Editing a nanobody against an ACT domain-containing protein

An arginine on a strand of the target, an ACT domain-containing protein from Actinomycetota, offers a binder both a positive charge and backbone groups for hydrogen bonding. Hydrophobic residues surround it, and an acidic helix lies nearby.

Target sequence: MHKDFVLIPDDQPGVMARLGEACGAADISIEGISAFTGQGKGVVHVLVPDAEHALTVLEDAGLDVRAARDVVVVDIADRPGAMGEICRKIADAGINIEQAYLATGGRMVMVVDKVVEARELVGGTD

Starting nanobody: QVQLVESGGGLVQAGGSLRLSCAASGSSSIFLTMGWYRQAPGKQRELVAAITYRGITNYADSVKGRFTLSRDNAKNTVYLQMNSLKPEDTAVYYCNVNILNDYWGQGTQVTVSS

Predicted complex (target, then binder):
Amino acid sequence: MHKDFVLIPDDQPGVMARLGEACGAADISIEGISAFTGQGKGVVHVLVPDAEHALTVLEDAGLDVRAARDVVVVDIADRPGAMGEICRKIADAGINIEQAYLATGGRMVMVVDKVVEARELVGGTD
Amino acid sequence: QVQLVESGGGLVQAGGSLRLSCAASGSSSIFLTMGWYRQAPGKQRELVAAITYRGITNYADSVKGRFTLSRDNAKNTVYLQMNSLKPEDTAVYYCNVNILNDYWGQGTQVTVSS
């Protein structure tokens, strides 16, 4: 079962390296990531399996995990229009996408307001 | 969308105790750090206590030793046990979750009489 971890680090060099090194040392695969900066802070989303283990590892490494969010993970074809097809279904159902990013293995990750409905609608997993 | 519902406020004599509760809800999300802030009339909102998912707590100096924050992760609920209350603890107490933005409850009034 996957979660979207939310981290809000200071906008300083080395944050992403520390994240990757901590996970790697604990044999935790970062299966997807989205990050940006603003107002002196970073916003980092990571897709991790085994959230309880990953949480312990990251906190012990001094990384502050603010939330673990339920996800919809869906396979997407690597072709023009594939993302639009999935996201149109979500939109037509009145479901708000709060976060989206690509993951390894040709997958897309969404954090949505109606997780169970969205998973059923698009054939997604957790 | 995070919703926070506080309860447990009220009027109490100095030296007394109150227990505040805050239940967090949102579409199946886990809220790892939750906390309590308070605001007295004419003052800035200030941190009282915060607790991580694993139960690591942080307290304002003014409440250390008197207040205890705990959580029930199955219910996404935090509890603030306030002992040895003083008139200066009088304030509206707000539950908080801080992810990208702060989410606040509507607040619960705590009034400590002399």
């Amino acid at each position: 079962m996957h979660k979207d971890f939310v981290l809000i680090p200071d906008d300083q060099p080395g944050v992403m390296a520390r994240l990757g090194e901590a996970c790697g040392a604990a044999d935790i695969s970062i299966e997807g990531i989205s990050a940006f900066t603003g107002q002196g802070k970073g916003v980092v989303h990571v897709l991790v399996p085994d959230a309880e283990h990953a949480l312990t590892v990251l906190e012990d490494a001094g990384l502050d995990v603010r939330a673990a969010r339920d996800v919809v993970v869906v396979d997407i074809a690597d072709r023009p229009g594939a993302m639009g097809e999935i996201c149109r279904k979500i939109a037509d159902a009145g479901i708000n996408i709060e976060q989206a990013y690509l993951a390894t293995g040709g997958r897309m990750v969404m954090v949505v307001d109606k997780v169970v409905e969205a998973r059923e609608l698009v054939g997604g997993t957790d | 969308q995070v919703q926070l519902v506080e309860s447990g406020g009220g009027l109490v004599q100095a030296g007394g105790s109150l227990r505040l509760s805050c239940a967090a809800s949102g579409s199946s999300s886990i809220f790892l750090t939750m906390g309590w802030y308070r605001q007295a009339p004419g003052k800035q909102r200030e941190l009282v206590a915060a607790i991580t998912y694993r139960g690591i707590t942080n307290y304002a100096d003014s409440v250390k030793g008197r207040f205890t924050l705990s959580r029930d992760n199955a219910k996404n609920t935090v509890y603030l046990q306030m002992n040895s209350l003083k008139p200066e603890d009088t304030a509206v107490y707000y539950c908080n979750v801080n992810i990208l933005n702060d989410y606040w409850g509507q607040g619960t009034q705590v009034t400590v009489s002399s």

That arginine is R66. The nanobody's CDR1 runs along target residues V65 to D70, CDR2 meets the helix carrying E52, L55, E59 and D60, and CDR3 reaches V6, V43, R66 and A67. All structures and binding effects here are computed predictions, not experimental findings. Each mutant is built on and compared with the baseline, the best design so far, and edits always refer to the binder.

1. The N98D variant is predicted to bind less tightly than the baseline. In CDR3, N98 only grazes target R66, and the mutant has no reliable pose. An aspartate near an arginine looks attractive, so the contacts do not explain this result.

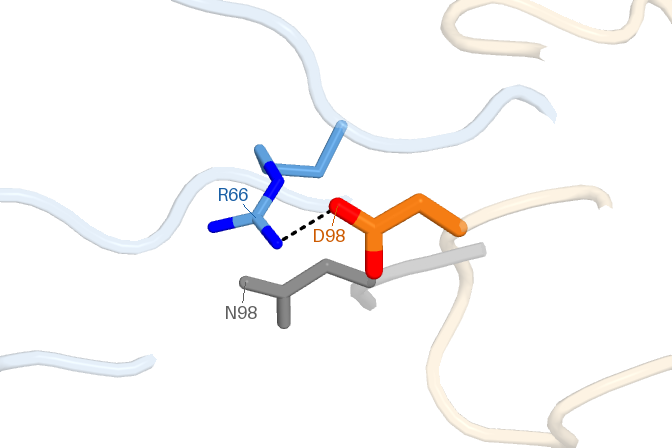
N98D beside target R66, with the old side chain gray, the new one orange and target residues blue. In every panel, a dashed line is a polar contact in that particular model; the description keeps to bonds found in a majority of the models.

2. For mutant I99R, predicted binding is diminished. I99 in CDR3 rests against target V6 and A67 and makes a backbone hydrogen bond to R66. The mutant cannot be placed with confidence, but a long, charged side chain probably suits this hydrophobic patch poorly.

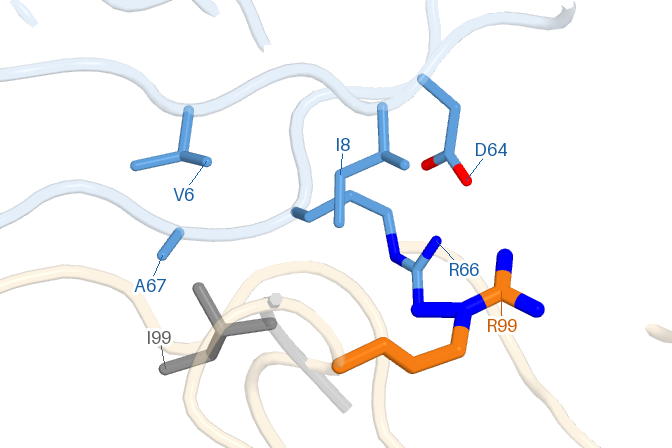
I99R with target V6, I8, D64, R66 and A67.

3. Following I99A, the modelled complex is less stable, and its geometry is uncertain. Alanine is nonpolar but probably too short to cover target V6 and A67 as isoleucine does, which suggests that shape matters here as well as polarity.

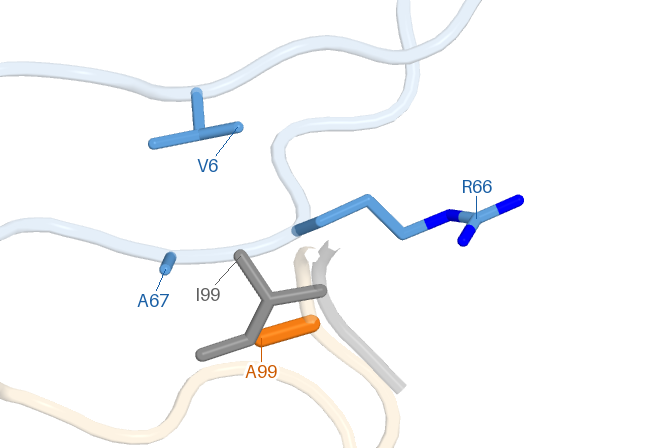
I99A with target V6, R66 and A67.

4. The S27P variant is expected to bind less tightly. S27 in CDR1 lies against target D113 and hydrogen-bonds to its backbone. No dependable pose emerges for the mutant; proline removes the hydroxyl and restricts the loop, and either change could be responsible.

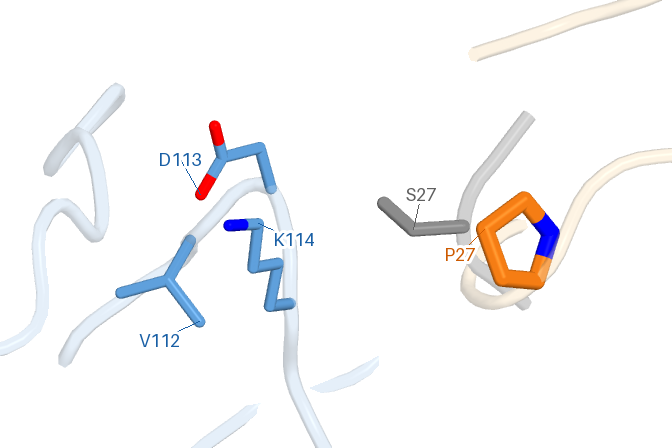
S27P with target V112, D113 and K114.

5. Mutant R54H+L100N has diminished predicted binding and no trustworthy pose. In the baseline, R54 in CDR2 forms salt bridges with target E59 and D60, while L100 in CDR3 contacts target V43. Histidine is shorter and mostly neutral, and asparagine is polar, so both interactions may suffer.

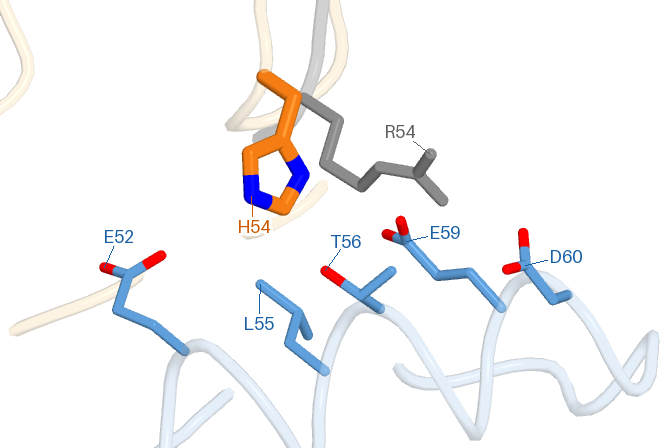
R54H with target E52, L55, T56, E59 and D60.

6. After S28L+I30P, the complex is predicted to be less stable. In CDR1, S28 hydrogen-bonds to target D70, and I30 pairs backbone to backbone with target A68. Proline lacks an amide hydrogen and could disturb that pairing, although the new pose is uncertain and neither edit is isolated.

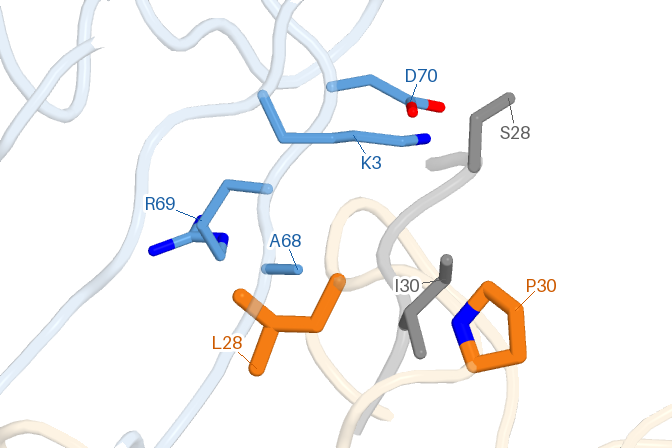
S28L+I30P, with the binders superimposed, beside target K3, A68, R69 and D70.

7. The S29Q variant is computed to bind less tightly, so the starting design remains the baseline. S29 in CDR1 hydrogen-bonds to target R69. Glutamine can also form hydrogen bonds but may be too long here, though there is no reliable pose to confirm this.

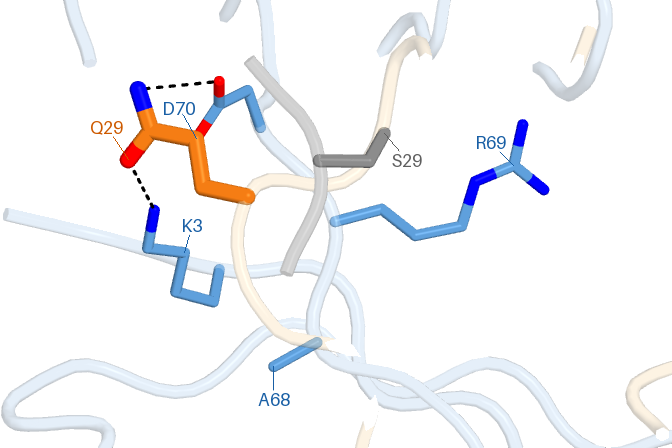
S29Q with target K3, A68, R69 and D70.

8. For mutant S28Y, predicted binding is greatly enhanced. Serine's hydrogen bond to target D70 gives way to tyrosine packing along A67, A68 and R69. Elsewhere, binder S29 gains backbone pairing with target A68, I30 reaches target L55, and Y53 gains a backbone hydrogen bond to target E59. The broad ring plausibly settles CDR1 against the strand. S28Y joins the baseline.

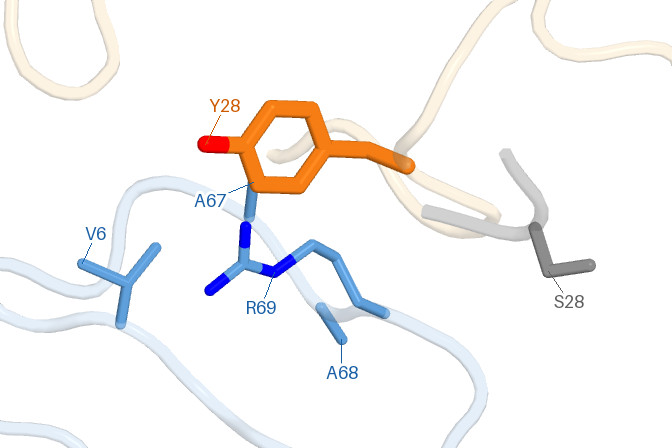
S28Y, with the binders superimposed, beside target V6, A67, A68 and R69.

9. Following Y28D+I30N, the modelled complex is far less stable, with no well-defined pose. Baseline Y28 covers target A67 to R69, while I30 contacts target K3, L55 and A68. Smaller polar side chains probably sacrifice much of this packing, though the share due to each edit is unknown.

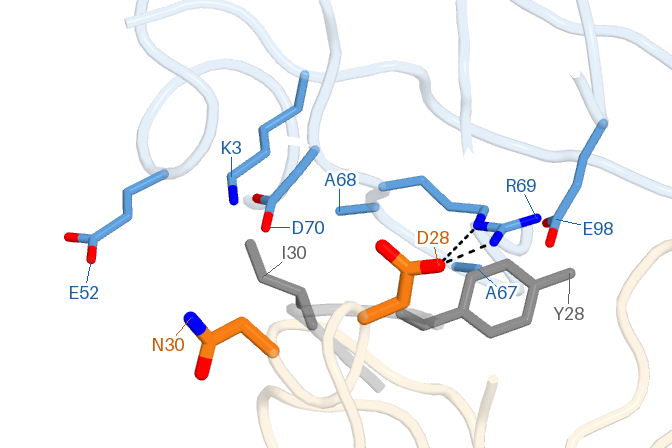
Y28D+I30N with target K3, A67, A68, R69 and nearby residues.

10. The L32V+N98D variant is predicted to bind more tightly and becomes the baseline. In CDR1, V32 keeps leucine's contacts with target L55, V65 and R66, including backbone pairing with R66, but loses those with E59 and A67. D98 turns a hydrogen bond to R66 into a salt bridge. Binder I30 leaves target L55, and Y53 loses its bond to target E59. N98D alone was unfavorable in the starting design, so its effect may depend on Y28 or V32, or the gain may come from valine.

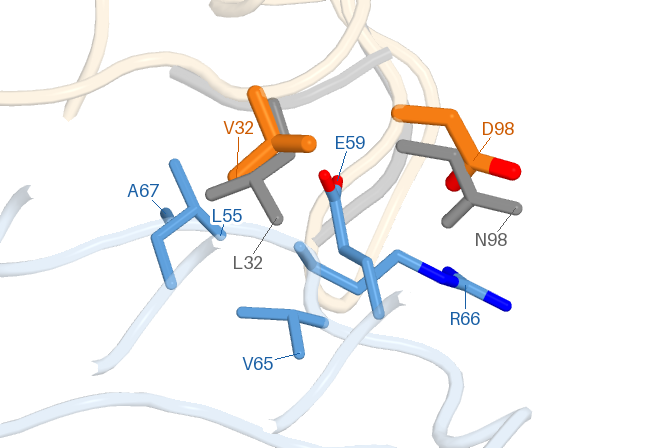
L32V+N98D with target L55, E59, V65, R66 and A67.

11. Mutant S27V+V32Q shows sharply diminished predicted binding. Position 27 only brushes the target before and after. Q32 keeps the backbone pairing with target R66 and adds a hydrogen bond to E59, but loses L55, while binder R54 loses contact with target T56. The new polar bond may be a poor trade for hydrophobic packing, although S27V could also contribute.

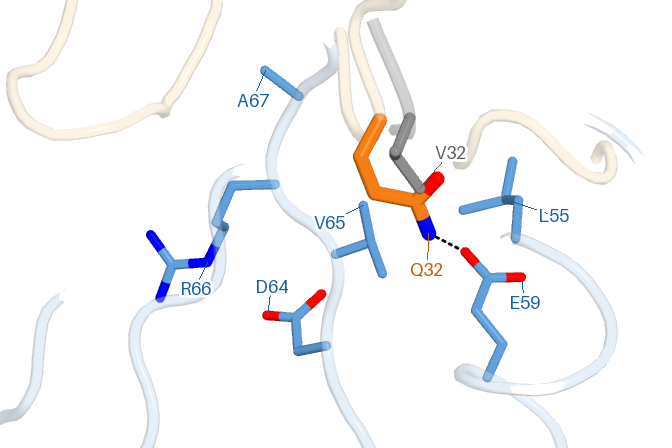
V32Q with target L55, E59, V65, R66 and nearby residues.

12. After Y28L+I30M, the complex is expected to be much less stable. Y28 lies on target A67 and R69, and I30 on target K3 and A68; their replacements cannot be placed reliably. Both are hydrophobic, which suggests that the flat ring, isoleucine's branched shape or both matter.

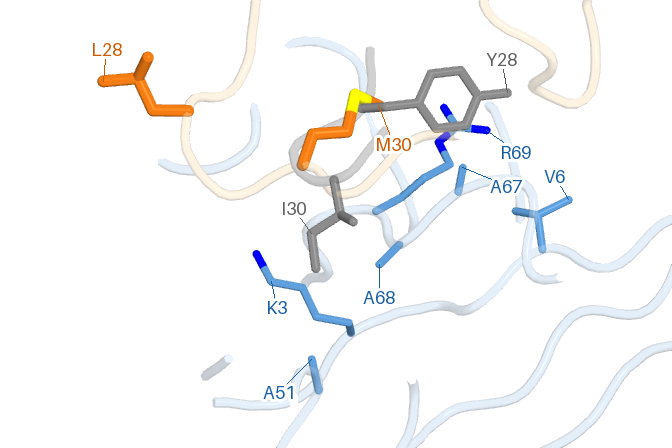
Y28L+I30M with target K3, V6, A51, A67, A68 and R69.

13. The S27Q+F31I variant is predicted to bind more tightly, and both CDR1 edits are carried forward. Where serine made only glancing contact, Q27 lies against target R69 and hydrogen-bonds to it through backbone and side chain. Position 31 scarcely meets target R66 in either form. Glutamine's reach is a possible explanation, but F31I could act through loop shape.

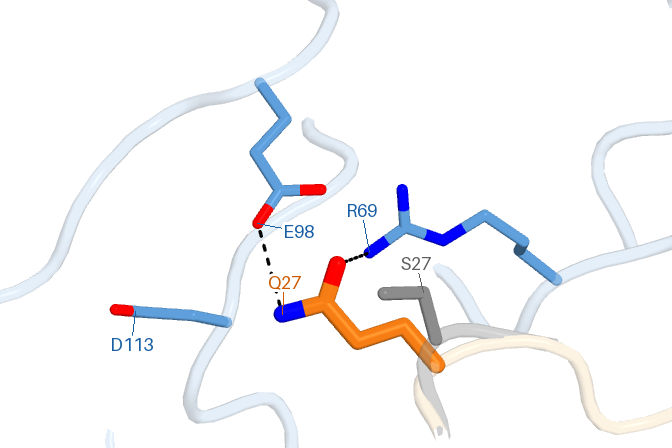
S27Q with target R69, E98 and D113.

14. For mutant Q27S+D98Q, predicted binding is roughly preserved, and the baseline stays. S27 retains only the backbone hydrogen bond to target R69, and Q98 gives up the salt bridge with target R66. Neither the Q27 side chain nor the D98 charge therefore appears essential, a warning against crediting every visible contact.

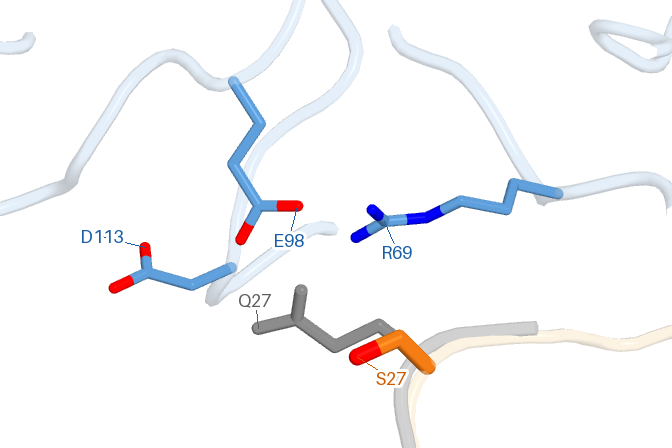
Q27S with target R69, E98 and D113.

15. Following Y53R+I99K, the computed complex is far less stable and its arrangement unclear. Y53 in CDR2 hydrogen-bonds to target E52 and leans on E52 and L55, while I99 sits against target R66 and A67. Arginine might complement E52 but removes the ring, and lysine brings positive charge near R66. Either edit could be costly.

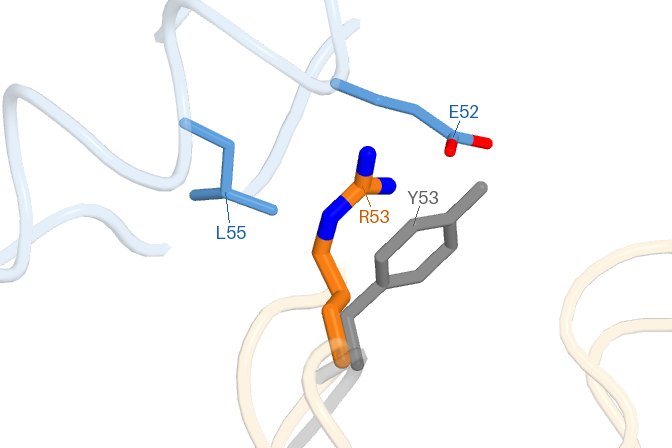
Y53R, with the binders superimposed, beside target E52 and L55.

16. The S29A+I99L variant is predicted to bind far less tightly. S29 hydrogen-bonds to target K3, D70 and the A68 backbone, whereas alanine only skims K3 and D70. L99 loses isoleucine's backbone bond to target R66 and its close packing. Binder I30 shifts from target K3 to A51, and Q27 loosens from target R69. These modest edits seem to unsettle the fit along the strand, though their effects cannot be separated.

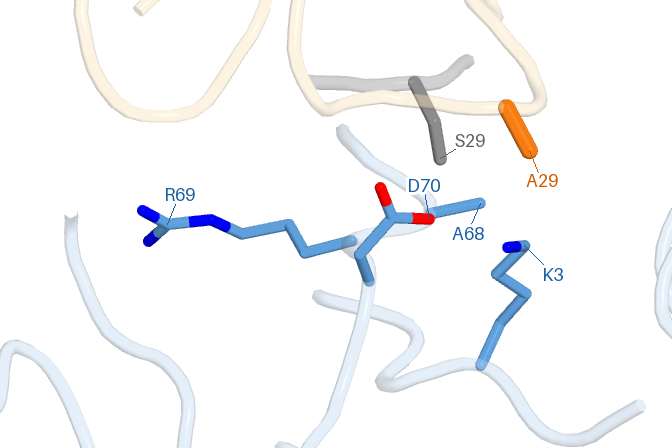
S29A with target K3, A68, R69 and D70.

17. Mutant V32D+R54Y has greatly diminished predicted binding and no dependable pose. Baseline V32 contacts target V65 and R66, while R54 rests on target T56 and forms salt bridges with E59 and D60. Adding negative charge at a hydrophobic contact and removing positive charge beside an acidic helix are both plausible causes.

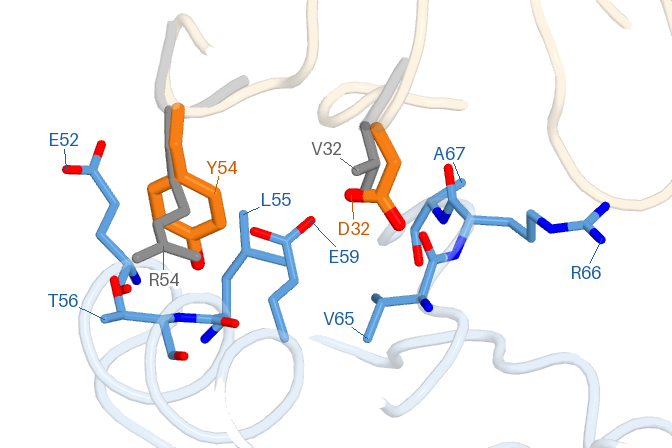
V32D+R54Y, with the binders superimposed, beside target T56, E59, V65, R66 and nearby residues.

The best design overall carries S27Q+S28Y+F31I+L32V+N98D. It is predicted to bind far better than the starting nanobody, and its interface is modelled with confidence.

Final sequence: QVQLVESGGGLVQAGGSLRLSCAASGQYSIIVTMGWYRQAPGKQRELVAAITYRGITNYADSVKGRFTLSRDNAKNTVYLQMNSLKPEDTAVYYCNVDILNDYWGQGTQVTVSS

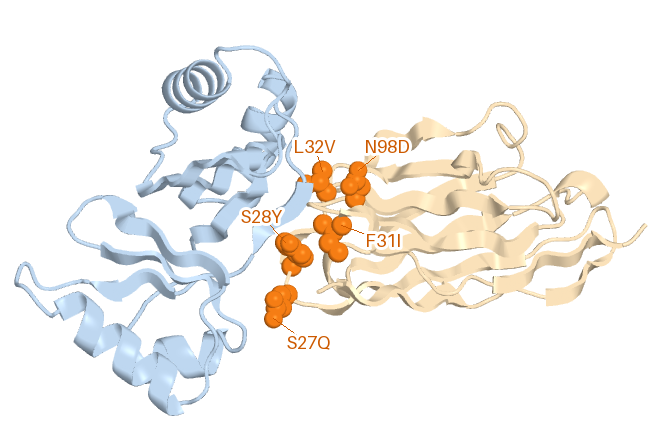
The whole final complex, with the target pale blue, the binder pale orange and side chains that differ from the start as orange spheres.

The predictions favor a binder whose CDR1 pairs with the target's strand, backbone to backbone, through positions 29 and 30 at target A68 and position 32 at target R66. Tyrosine at 28, lying over target A67 and R69, is the only improvement traced to a single edit. Single edits also support a small, hydrogen-bonding serine at 29 and a branched, hydrophobic isoleucine at 99.

With less certainty, because the edits come in pairs, the predictions favor isoleucine at 30, a compact hydrophobic residue at 32, tyrosine at 53 against target E52 and L55, arginine at 54 facing target E59 and D60, and leucine at 100 on target V43. Binder Q27 and D98 complement target R69 and R66 but appear replaceable. The changes to avoid are proline in CDR1, polar or charged side chains at the hydrophobic contacts, and loss of the positive charge beside the acidic helix. Even swapping one hydrophobic side chain for another deserves caution at positions 28, 30 and 99.